Designing an antibody Fv against co-chaperonin GroES

The target is co-chaperonin GroES from the Patescibacteria group, possibly a single domain of it.

Target sequence: MAKKPNIEPLGENVLIEPAKSNSKTASGIVLPDTSEEKPQEGVVIAVGMDKKIKVKAGQKVIYSKYSGNEIKIGEAEYLLVKNEDILAIVK

Starting heavy and light chains, each numbered sequentially: VH: QVQLVQSGAEVKKPGASVKVSCKASGYDFRYVYLHWVRQAPGQGLEWMGWILPGAAYINYAQKFQGRVTMTRDTSISTAYMELSRLRSDDTAVYYCARDRPKEYSAFFYGLAYWGQGTLVTVSS VL: DIQMTQSPSSLSASVGDRVTITCRASQSVDTDLNWYQQKPGKAPKLLIYAASNLQSGVPSRFSGSGSGTDFTLTISSLQPEDFATYYCQQDDYYPDTFGQGTKVEIK

A model of the two together, with the target as the first chain:
């Protein structure tokens, strides 16, 4: 029984649900799970109110994992990352 | 204004599959969770799962895992729920429903918009 | 799954009466509790979200309160159009779960 995240980011922060290693993604992108410097894929769950943020909740993105603050809710893992560390929107 | 328009009623035999459609309008279909909820005759409401259409992110209620498939076609703003290996106790009205909109979050509070429902009858 | 228990299962009331319906969750759902109204042959209609927030277009005679495990829906002055079945729903945990419903009938 998994608790839903109830987190609203402040400022330039963006809440992301990371894609799991070797897990299915809608885009078909498979990211290595051992690379500490390779970008990660995830879904934007919520965004802060800063106007610099150009991503929207519900978009799939590629981001730099070194900038994120990890948040665990039960067994689910989320990241708070800064807008500047979101590298691409996956279309 | 937000509208969710569902496909028409269906009659199925046990063991068959059914695919219900839900066409959304009045908002950006890609970025808002769309839920499927059913209601057996004279009974309460049962959550089946959701899809986040842009990302094709899906969460199925465990009770339906392995029998339900939720898909979408974003080019026509339409979601689909397919239920396989139908049994007589799958007879219900099936609703699509959208979370309450929030500009900055994919998660919303409450199911603010509902389709008109699709009656699926499973009988021998 | 979180079990949602509504009380009463049904009630009869007169136009103008104050009606109170309760909902109890089997564990805390914080304030992630919604209330719906459903009339025969119609889809549910959201009344209250996040325990106490009135949905747009819903008359102010409807109000919600509570947190944790105990929640209340109040209709301050029952109107003829309030004849319906009412459901609570938690959306704090997967799967979302609904109460069994409370049928409100006119005396």

Every structure here is predicted, and every effect comes from comparing modelled interfaces, with nothing measured.

1. What do heavy L52F in CDR-H2 and light D92Q in CDR-L3 do to the starting design? Result: Predicted affinity falls, and the pair is dropped. Heavy Leu52 lay against target Gly58, while light Asp92 formed a salt bridge with target Lys3. Glutamine lacks the charge for that bridge, which may matter, but the variant's pose is too uncertain to show what either replacement does.

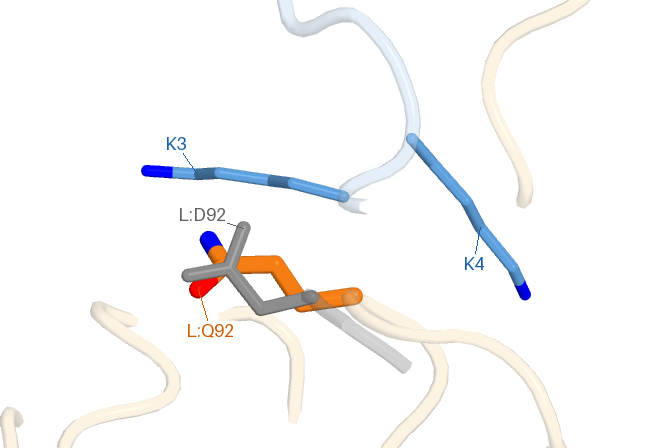
Light D92Q beside target Lys3 and Lys4, with the old side chain gray, the new one orange and target residues blue. Here and below, any dashes link polar atoms that lie close in one sampled model; the text counts only contacts that most of the models share.

2. How does the starting design take heavy A106I in CDR-H3 with light Y93R in CDR-L3? Result: The pair is predicted to be harmful and is set aside. Heavy Ala106 only grazed target Ile45 and Ala57, and light Tyr93 rested on target Met1 and Lys3. Arginine might be repelled by that lysine, though no reliable pose emerges to support the idea.

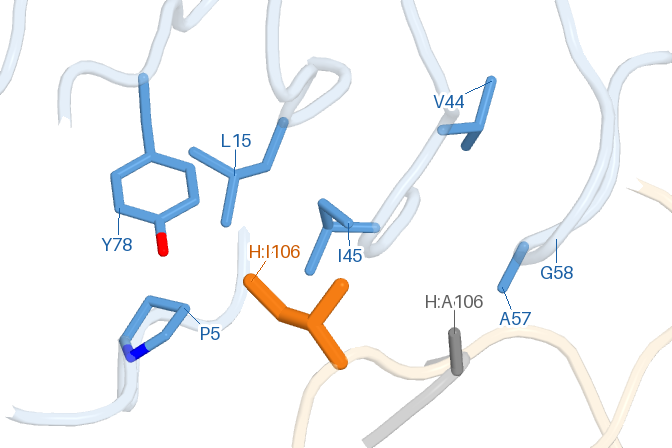
Heavy A106I, laid onto the earlier design's pose, near target Ile45, Ala57 and Gly58.

3. What about heavy Y31N/A106L, in CDR-H1 and CDR-H3? Result: The modelled interface improves, making this the best design so far. Heavy Leu106 nestles against target Ile45, Ala57 and Gly58 and forms a backbone hydrogen bond with Ile45. Leucine plausibly fills nonpolar space that alanine left empty, although its share cannot be isolated. Heavy Asn31 trades the tyrosine's contacts with target Lys56 and Gln59 for Gly58. Elsewhere, heavy Tyr57 gains hydrogen bonds to the backbone of target Glu17 and Ala19, and heavy Leu52 reaches target Val43.

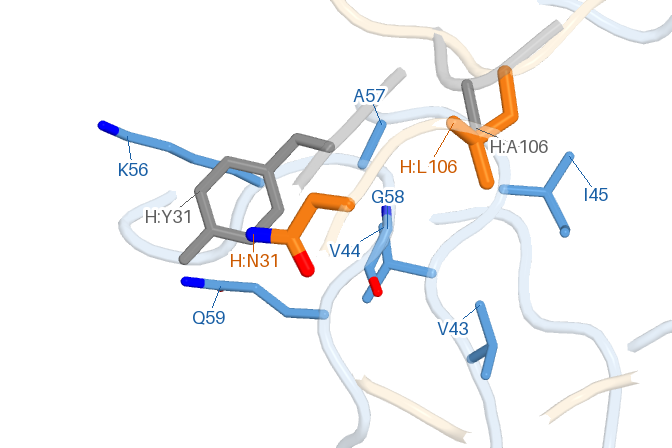
Heavy Y31N/A106L among target Ile45, Lys56, Ala57, Gly58 and Gln59.

4. Where does heavy Y104N/F107I, within CDR-H3, take this design? Result: Predicted affinity decreases, so the trial 3 design stays. Heavy Asn104 keeps the backbone hydrogen bond to target Val47 but loses Met49. Heavy Ile107 retains target Asn6 and Ile7 but gives up Pro5, Leu15, Ile45 and Ala46. The gains just made by heavy Leu52 and Tyr57 vanish too, so the cost may be spread across the interface.

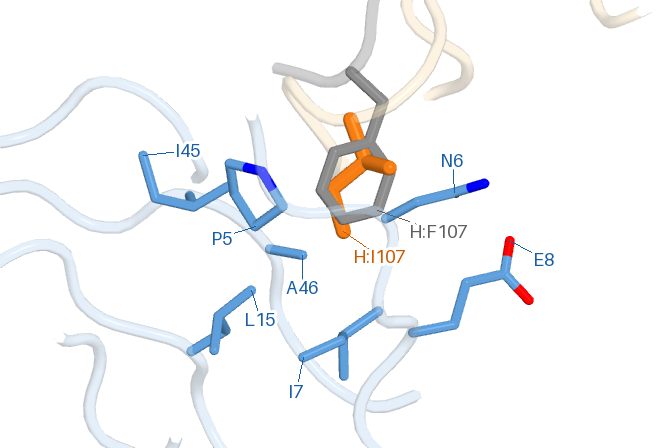
Heavy F107I near target Pro5, Asn6, Ile7, Leu15, Ile45 and Ala46.

5. What follows from heavy N31Y/Y104N/F108E with light D96Q in CDR-L3? Result: Predicted affinity rises, and this becomes the best design so far. Heavy Tyr31 spans target Lys56, Gly58 and Gln59, while heavy Asn104 again holds Val47 without Met49. At target Lys4, heavy Glu108 makes a backbone hydrogen bond where phenylalanine simply leaned. Light Gln96 gives up the salt bridge to Lys4, but light Asp32 and Asp91 now form their own. A better acidic setting for this lysine may explain the gain, though no replacement can be credited alone.

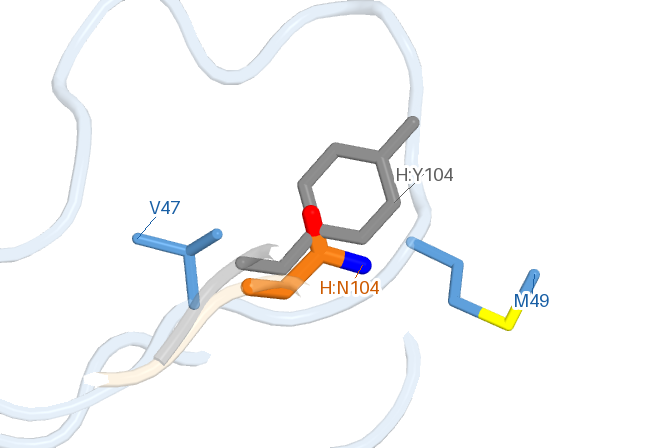
Heavy Y104N beside target Val47 and Met49.

6. How does heavy L52I/Y57T, in CDR-H2, compare? Result: The modelled interface deteriorates sharply, and neither replacement is kept. Heavy Ile52 meets target Gly58 just as leucine did. Heavy Thr57, however, loses the tyrosine's hydrogen bond and packing at target Glu17 and only brushes Val43. Threonine is probably too short to reach across these strands.

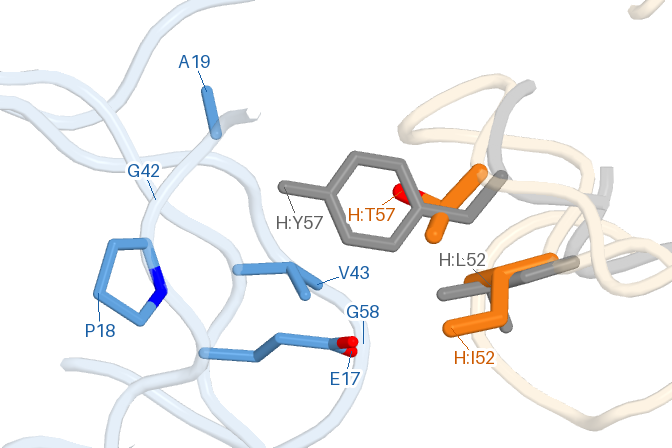
Heavy L52I/Y57T near target Glu17, Val43 and Gly58.

7. What happens with heavy Y31W and light Y94H, in CDR-H1 and CDR-L3? Result: Predicted affinity falls steeply, so the trial 5 design stands. Heavy Trp31 keeps target Gly58 and Gln59 but loses Lys56. Light His94 preserves the backbone hydrogen bond to target Ala2 without the tyrosine's packing, and heavy Tyr57 loses its bond to target Glu17. These modest changes do not fully explain so large a fall.

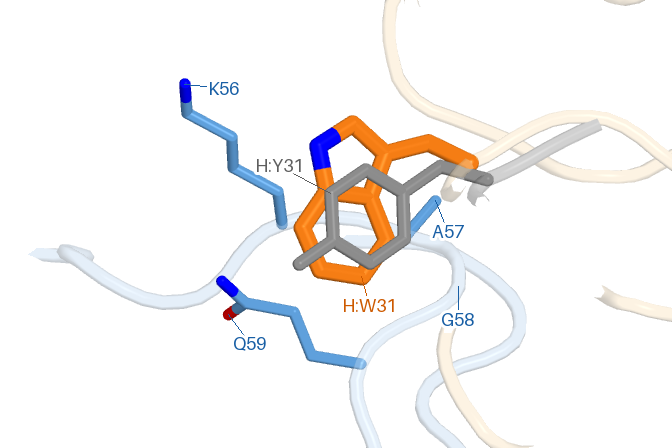
Heavy Y31W beside target Lys56, Gly58 and Gln59.

8. How does the design respond to heavy N104G/L106S/E108Y with light D30G in CDR-L1? Result: The set is predicted to be very harmful and is discarded. Heavy Gly104 loses the backbone hydrogen bond to target Val47. Heavy Ser106 bonds to the backbone of target Ile45 but lacks leucine's nonpolar packing. Heavy Tyr108 lets go of target Lys4, and light Gly30 has no charge for target Lys3. Losing so many anchors together likely accounts for the damage.

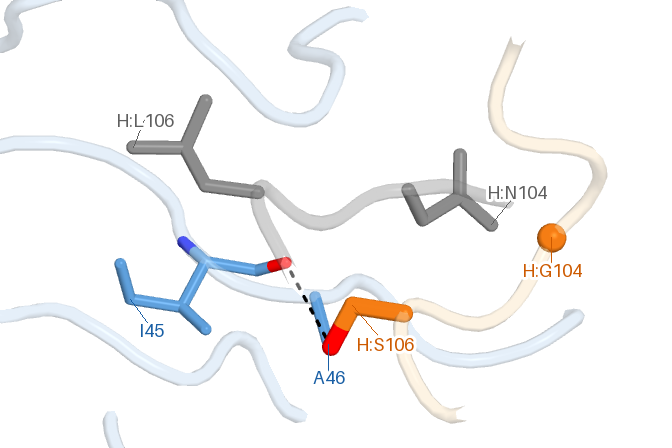
Heavy N104G/L106S near target Ile45 and Ala46, with the old binder laid onto the new pose.

9. What is the effect of heavy Y57H with light D32G/D91E/Y94D? Result: Predicted affinity decreases, and the set is left behind. Heavy His57 hydrogen-bonds to target Glu17 but no longer lies against it or Val43. Light Glu91 preserves the salt bridge to target Lys4, whereas light Gly32 cannot. Light Asp94 keeps only the backbone bond to target Ala2. Retaining hydrogen bonds apparently does not make up for lost packing and charge.

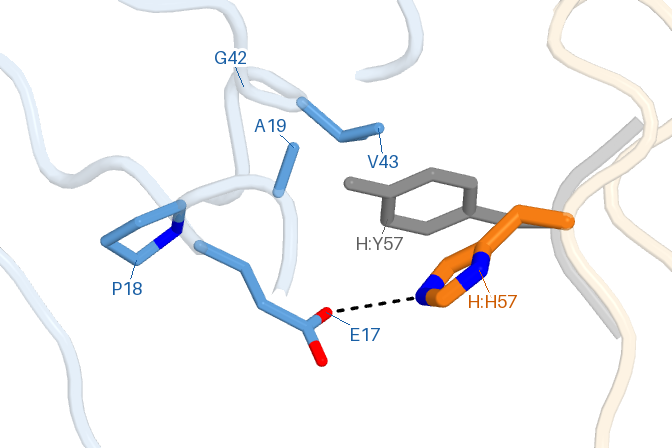
Heavy Y57H near target Glu17, Pro18, Ala19 and Val43.

10. What comes of heavy Y31V/L52Y, in CDR-H1 and CDR-H2? Result: The modelled interface deteriorates badly, and the trial 5 design remains. Both original residues touched target Gly58. Valine may be too short at one position, or tyrosine too bulky at the other, but the variant cannot be placed reliably enough to tell.

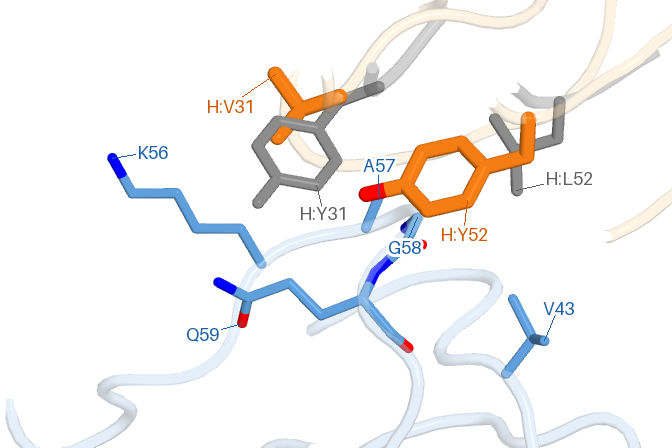
Heavy Y31V/L52Y near target Val43, Lys56, Gly58 and Gln59.

11. And heavy Y57Q/F107N, in CDR-H2 and CDR-H3? Result: Predicted affinity falls, so both are dropped. Heavy Gln57, like histidine, bonds to target Glu17 without the tyrosine's packing. Heavy Phe107 covered target Pro5, Ile7, Leu15, Ile45 and Ala46, whereas Asn107 finds no lasting contact. A small polar amide seems poorly matched to that hydrophobic patch.

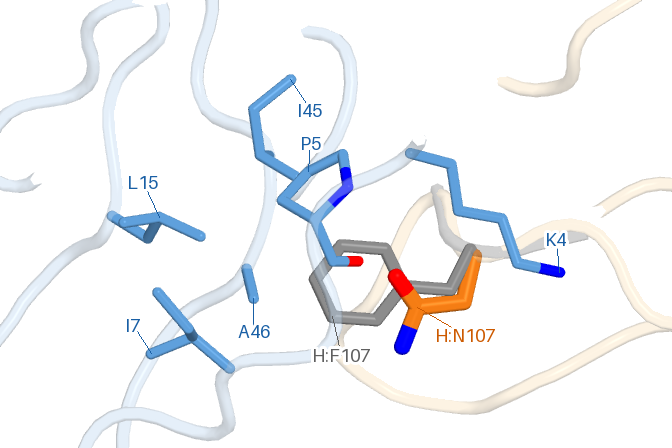
Heavy F107N near target Pro5, Ile7, Leu15, Ile45 and Ala46.

12. What do heavy Y31F/L106N and light Y93E/Y94K do together? Result: They are predicted to be strongly harmful and are not retained. Heavy Leu106 had fitted against target Ile45 and Ala57, and the light-chain tyrosines had lined target Met1, Ala2 and Lys3. Polar or charged substitutes may suit those surfaces less well, but with the pose unresolved this is conjecture.

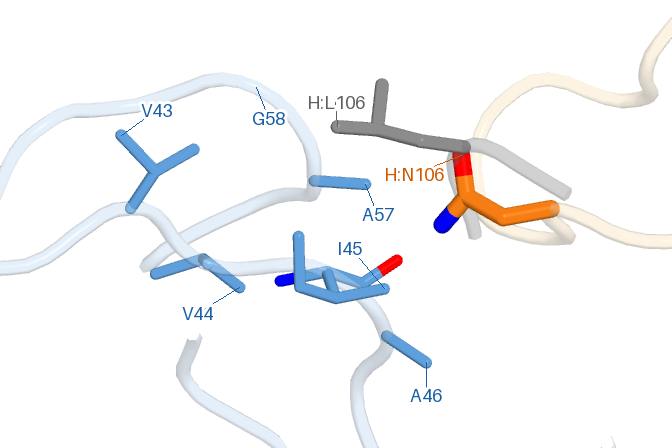
Heavy L106N, laid onto the earlier design's pose, near target Ile45, Ala57 and Gly58.

13. How do heavy D28R/Y31F and light D32L/Y94S fare? Result: Predicted affinity decreases greatly, leaving the trial 5 design in place. Heavy Asp28 had no regular partner, and heavy Phe31 lacks only the tyrosine's hydroxyl. Light Leu32 cannot form the salt bridge to target Lys4, and light Ser94 has no ring to lay against target Ala2. No dependable pose shows which change matters.

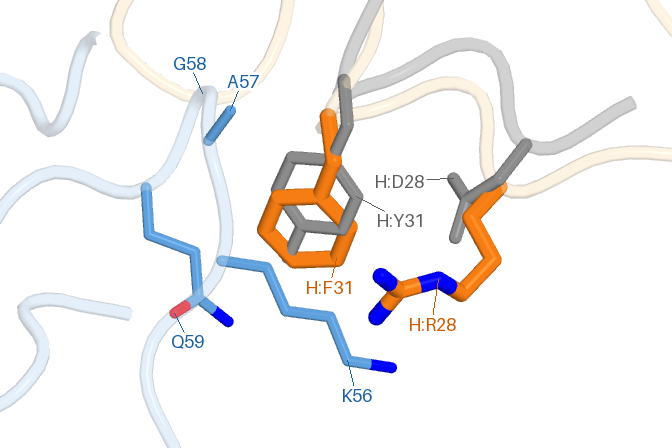
Heavy D28R/Y31F near target Lys56, Gly58 and Gln59.

14. Where does heavy N104Q/F107Y, in CDR-H3, lead? Result: The pair is predicted to be harmless, with no clear gain, and is not adopted. Heavy Gln104 holds target Val47 and adds a hydrogen bond to the backbone of Gly48. Heavy Tyr107 covers most of the hydrophobic patch, losing target Leu15 but bonding to the backbone of Ile7. The new bonds may merely repay the cost of taking polar groups out of water.

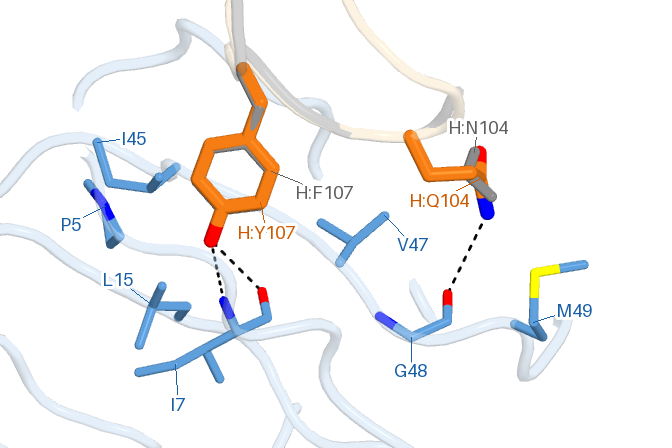
Heavy N104Q/F107Y near target Ile7, Leu15, Val47 and Gly48.

15. What happens with heavy Y57W/F107I? Result: Predicted affinity increases, and this is now the best design so far. Heavy Trp57 hydrogen-bonds to target Glu17 and spreads beyond Glu17 and Val43 to Pro18, Ala19, Gly42 and Lys60. Heavy Ile107 keeps target Ile45, trading the rest of its patch for Lys4 and Asn6. Light Asp32 and Tyr94 also gain contact with target Lys4 and Lys3, respectively. Since F107I was part of the loss in trial 4, the broad indole ring is the likelier source of the gain, though it is never tried alone.

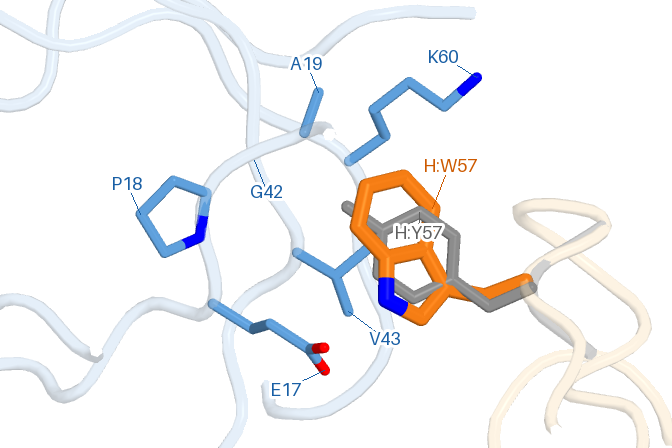
Heavy Y57W against target Glu17, Pro18, Ala19, Gly42, Val43 and Lys60.

16. How does this design take heavy A55P/S105W with light D92P/Y94M? Result: The modelled interface deteriorates severely, and the set is discarded. Heavy Ala55 and Ser105 sat against target Lys60 and Ala46, and light Tyr94 ran along target Ala2 to Lys4. Light Asp92 paired with target Lys3 and bonded to the backbone of Lys4. Proline has neither a charge nor a backbone NH, a plausible liability, but the new contacts cannot be read from so uncertain a pose.

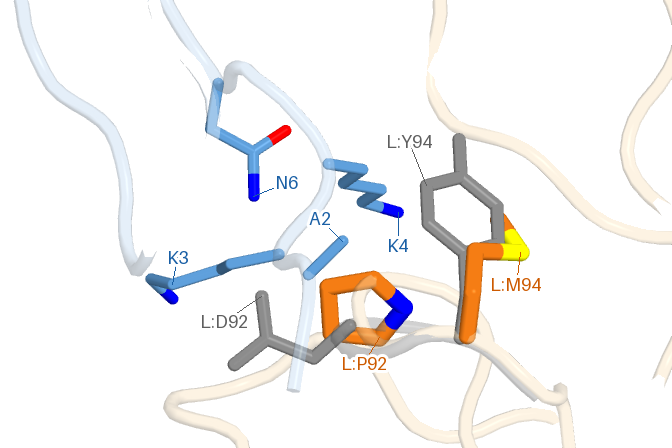
Light D92P/Y94M, laid onto the earlier design's pose, beside target Ala2, Lys3 and Lys4.

17. What about heavy V32S/I58T, in CDR-H1 and CDR-H2? Result: Predicted affinity holds about level, and the trial 15 design stays. Neither position engages the target steadily, before or after, which probably explains the tolerance. Some neighbouring contacts shift, including loss of the bond from heavy Trp57 to target Glu17, with little net effect.

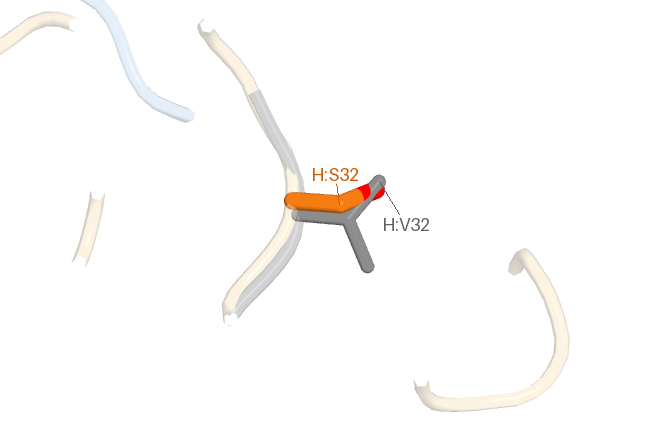
Heavy V32S, with no target residue close enough to be drawn.

18. What do heavy V32S and light T31N, in CDR-H1 and CDR-L1, do? Result: The modelled interface is essentially unchanged in quality, and the pair is not kept. Both positions lack lasting target contacts with either side chain. Light Tyr94 slips off target Lys3, apparently at little cost.

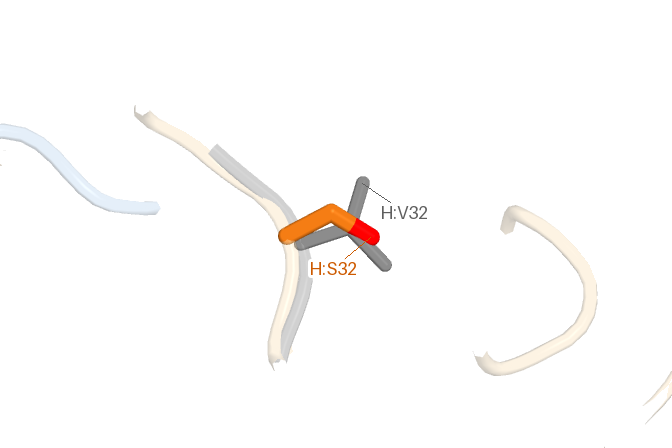
Heavy V32S, shown without target residues because none lies near enough.

The best design overall is that of trial 15, which carries heavy Y57W/Y104N/A106L/F107I/F108E and light D96Q, with heavy Tyr31 restored. Its interface is modelled with confidence, and its predicted affinity is far above that of the start.

Final sequences: VH: QVQLVQSGAEVKKPGASVKVSCKASGYDFRYVYLHWVRQAPGQGLEWMGWILPGAAWINYAQKFQGRVTMTRDTSISTAYMELSRLRSDDTAVYYCARDRPKENSLIEYGLAYWGQGTLVTVSS VL: DIQMTQSPSSLSASVGDRVTITCRASQSVDTDLNWYQQKPGKAPKLLIYAASNLQSGVPSRFSGSGSGTDFTLTISSLQPEDFATYYCQQDDYYPQTFGQGTKVEIK

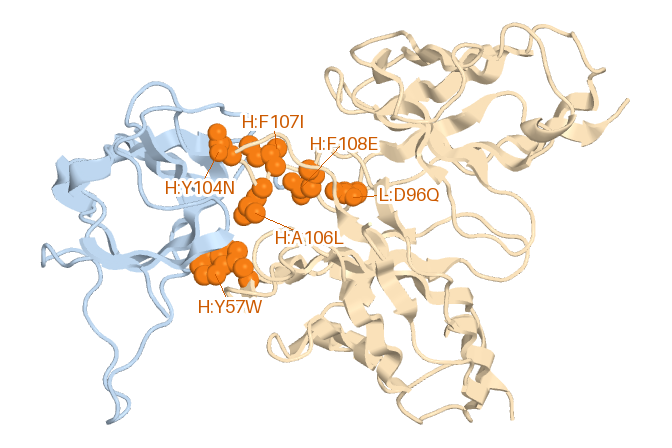
The whole final complex, with the target pale blue, the binder pale orange and side chains that differ from the start as orange spheres.

What does this target want from a binder? Along its strands, the predictions favor a large aromatic at heavy 57, best tryptophan, covering target Glu17 to Ala19 and Val43. They favor leucine at heavy 106 against target Ile45 and Ala57, with backbone hydrogen bonds from heavy 104 and 106 to target Val47 and Ile45. Heavy 107 suits a hydrophobic or aromatic side chain, while heavy Tyr31 and Leu52 flank target Gly58.

At the target's N-terminus, the predictions favor acids: light Asp30 and Asp92 for Lys3, and light Asp32, light Asp91 and heavy Glu108 around Lys4. Light Tyr93 and Tyr94 supply the packing along that stretch.

They weigh against smaller polar residues at heavy 57, 106 and 107, against removing the acids at light 30, 32 and 92, and against replacing those light-chain tyrosines. Because the replacements were always tried in groups, each of these preferences remains an inference.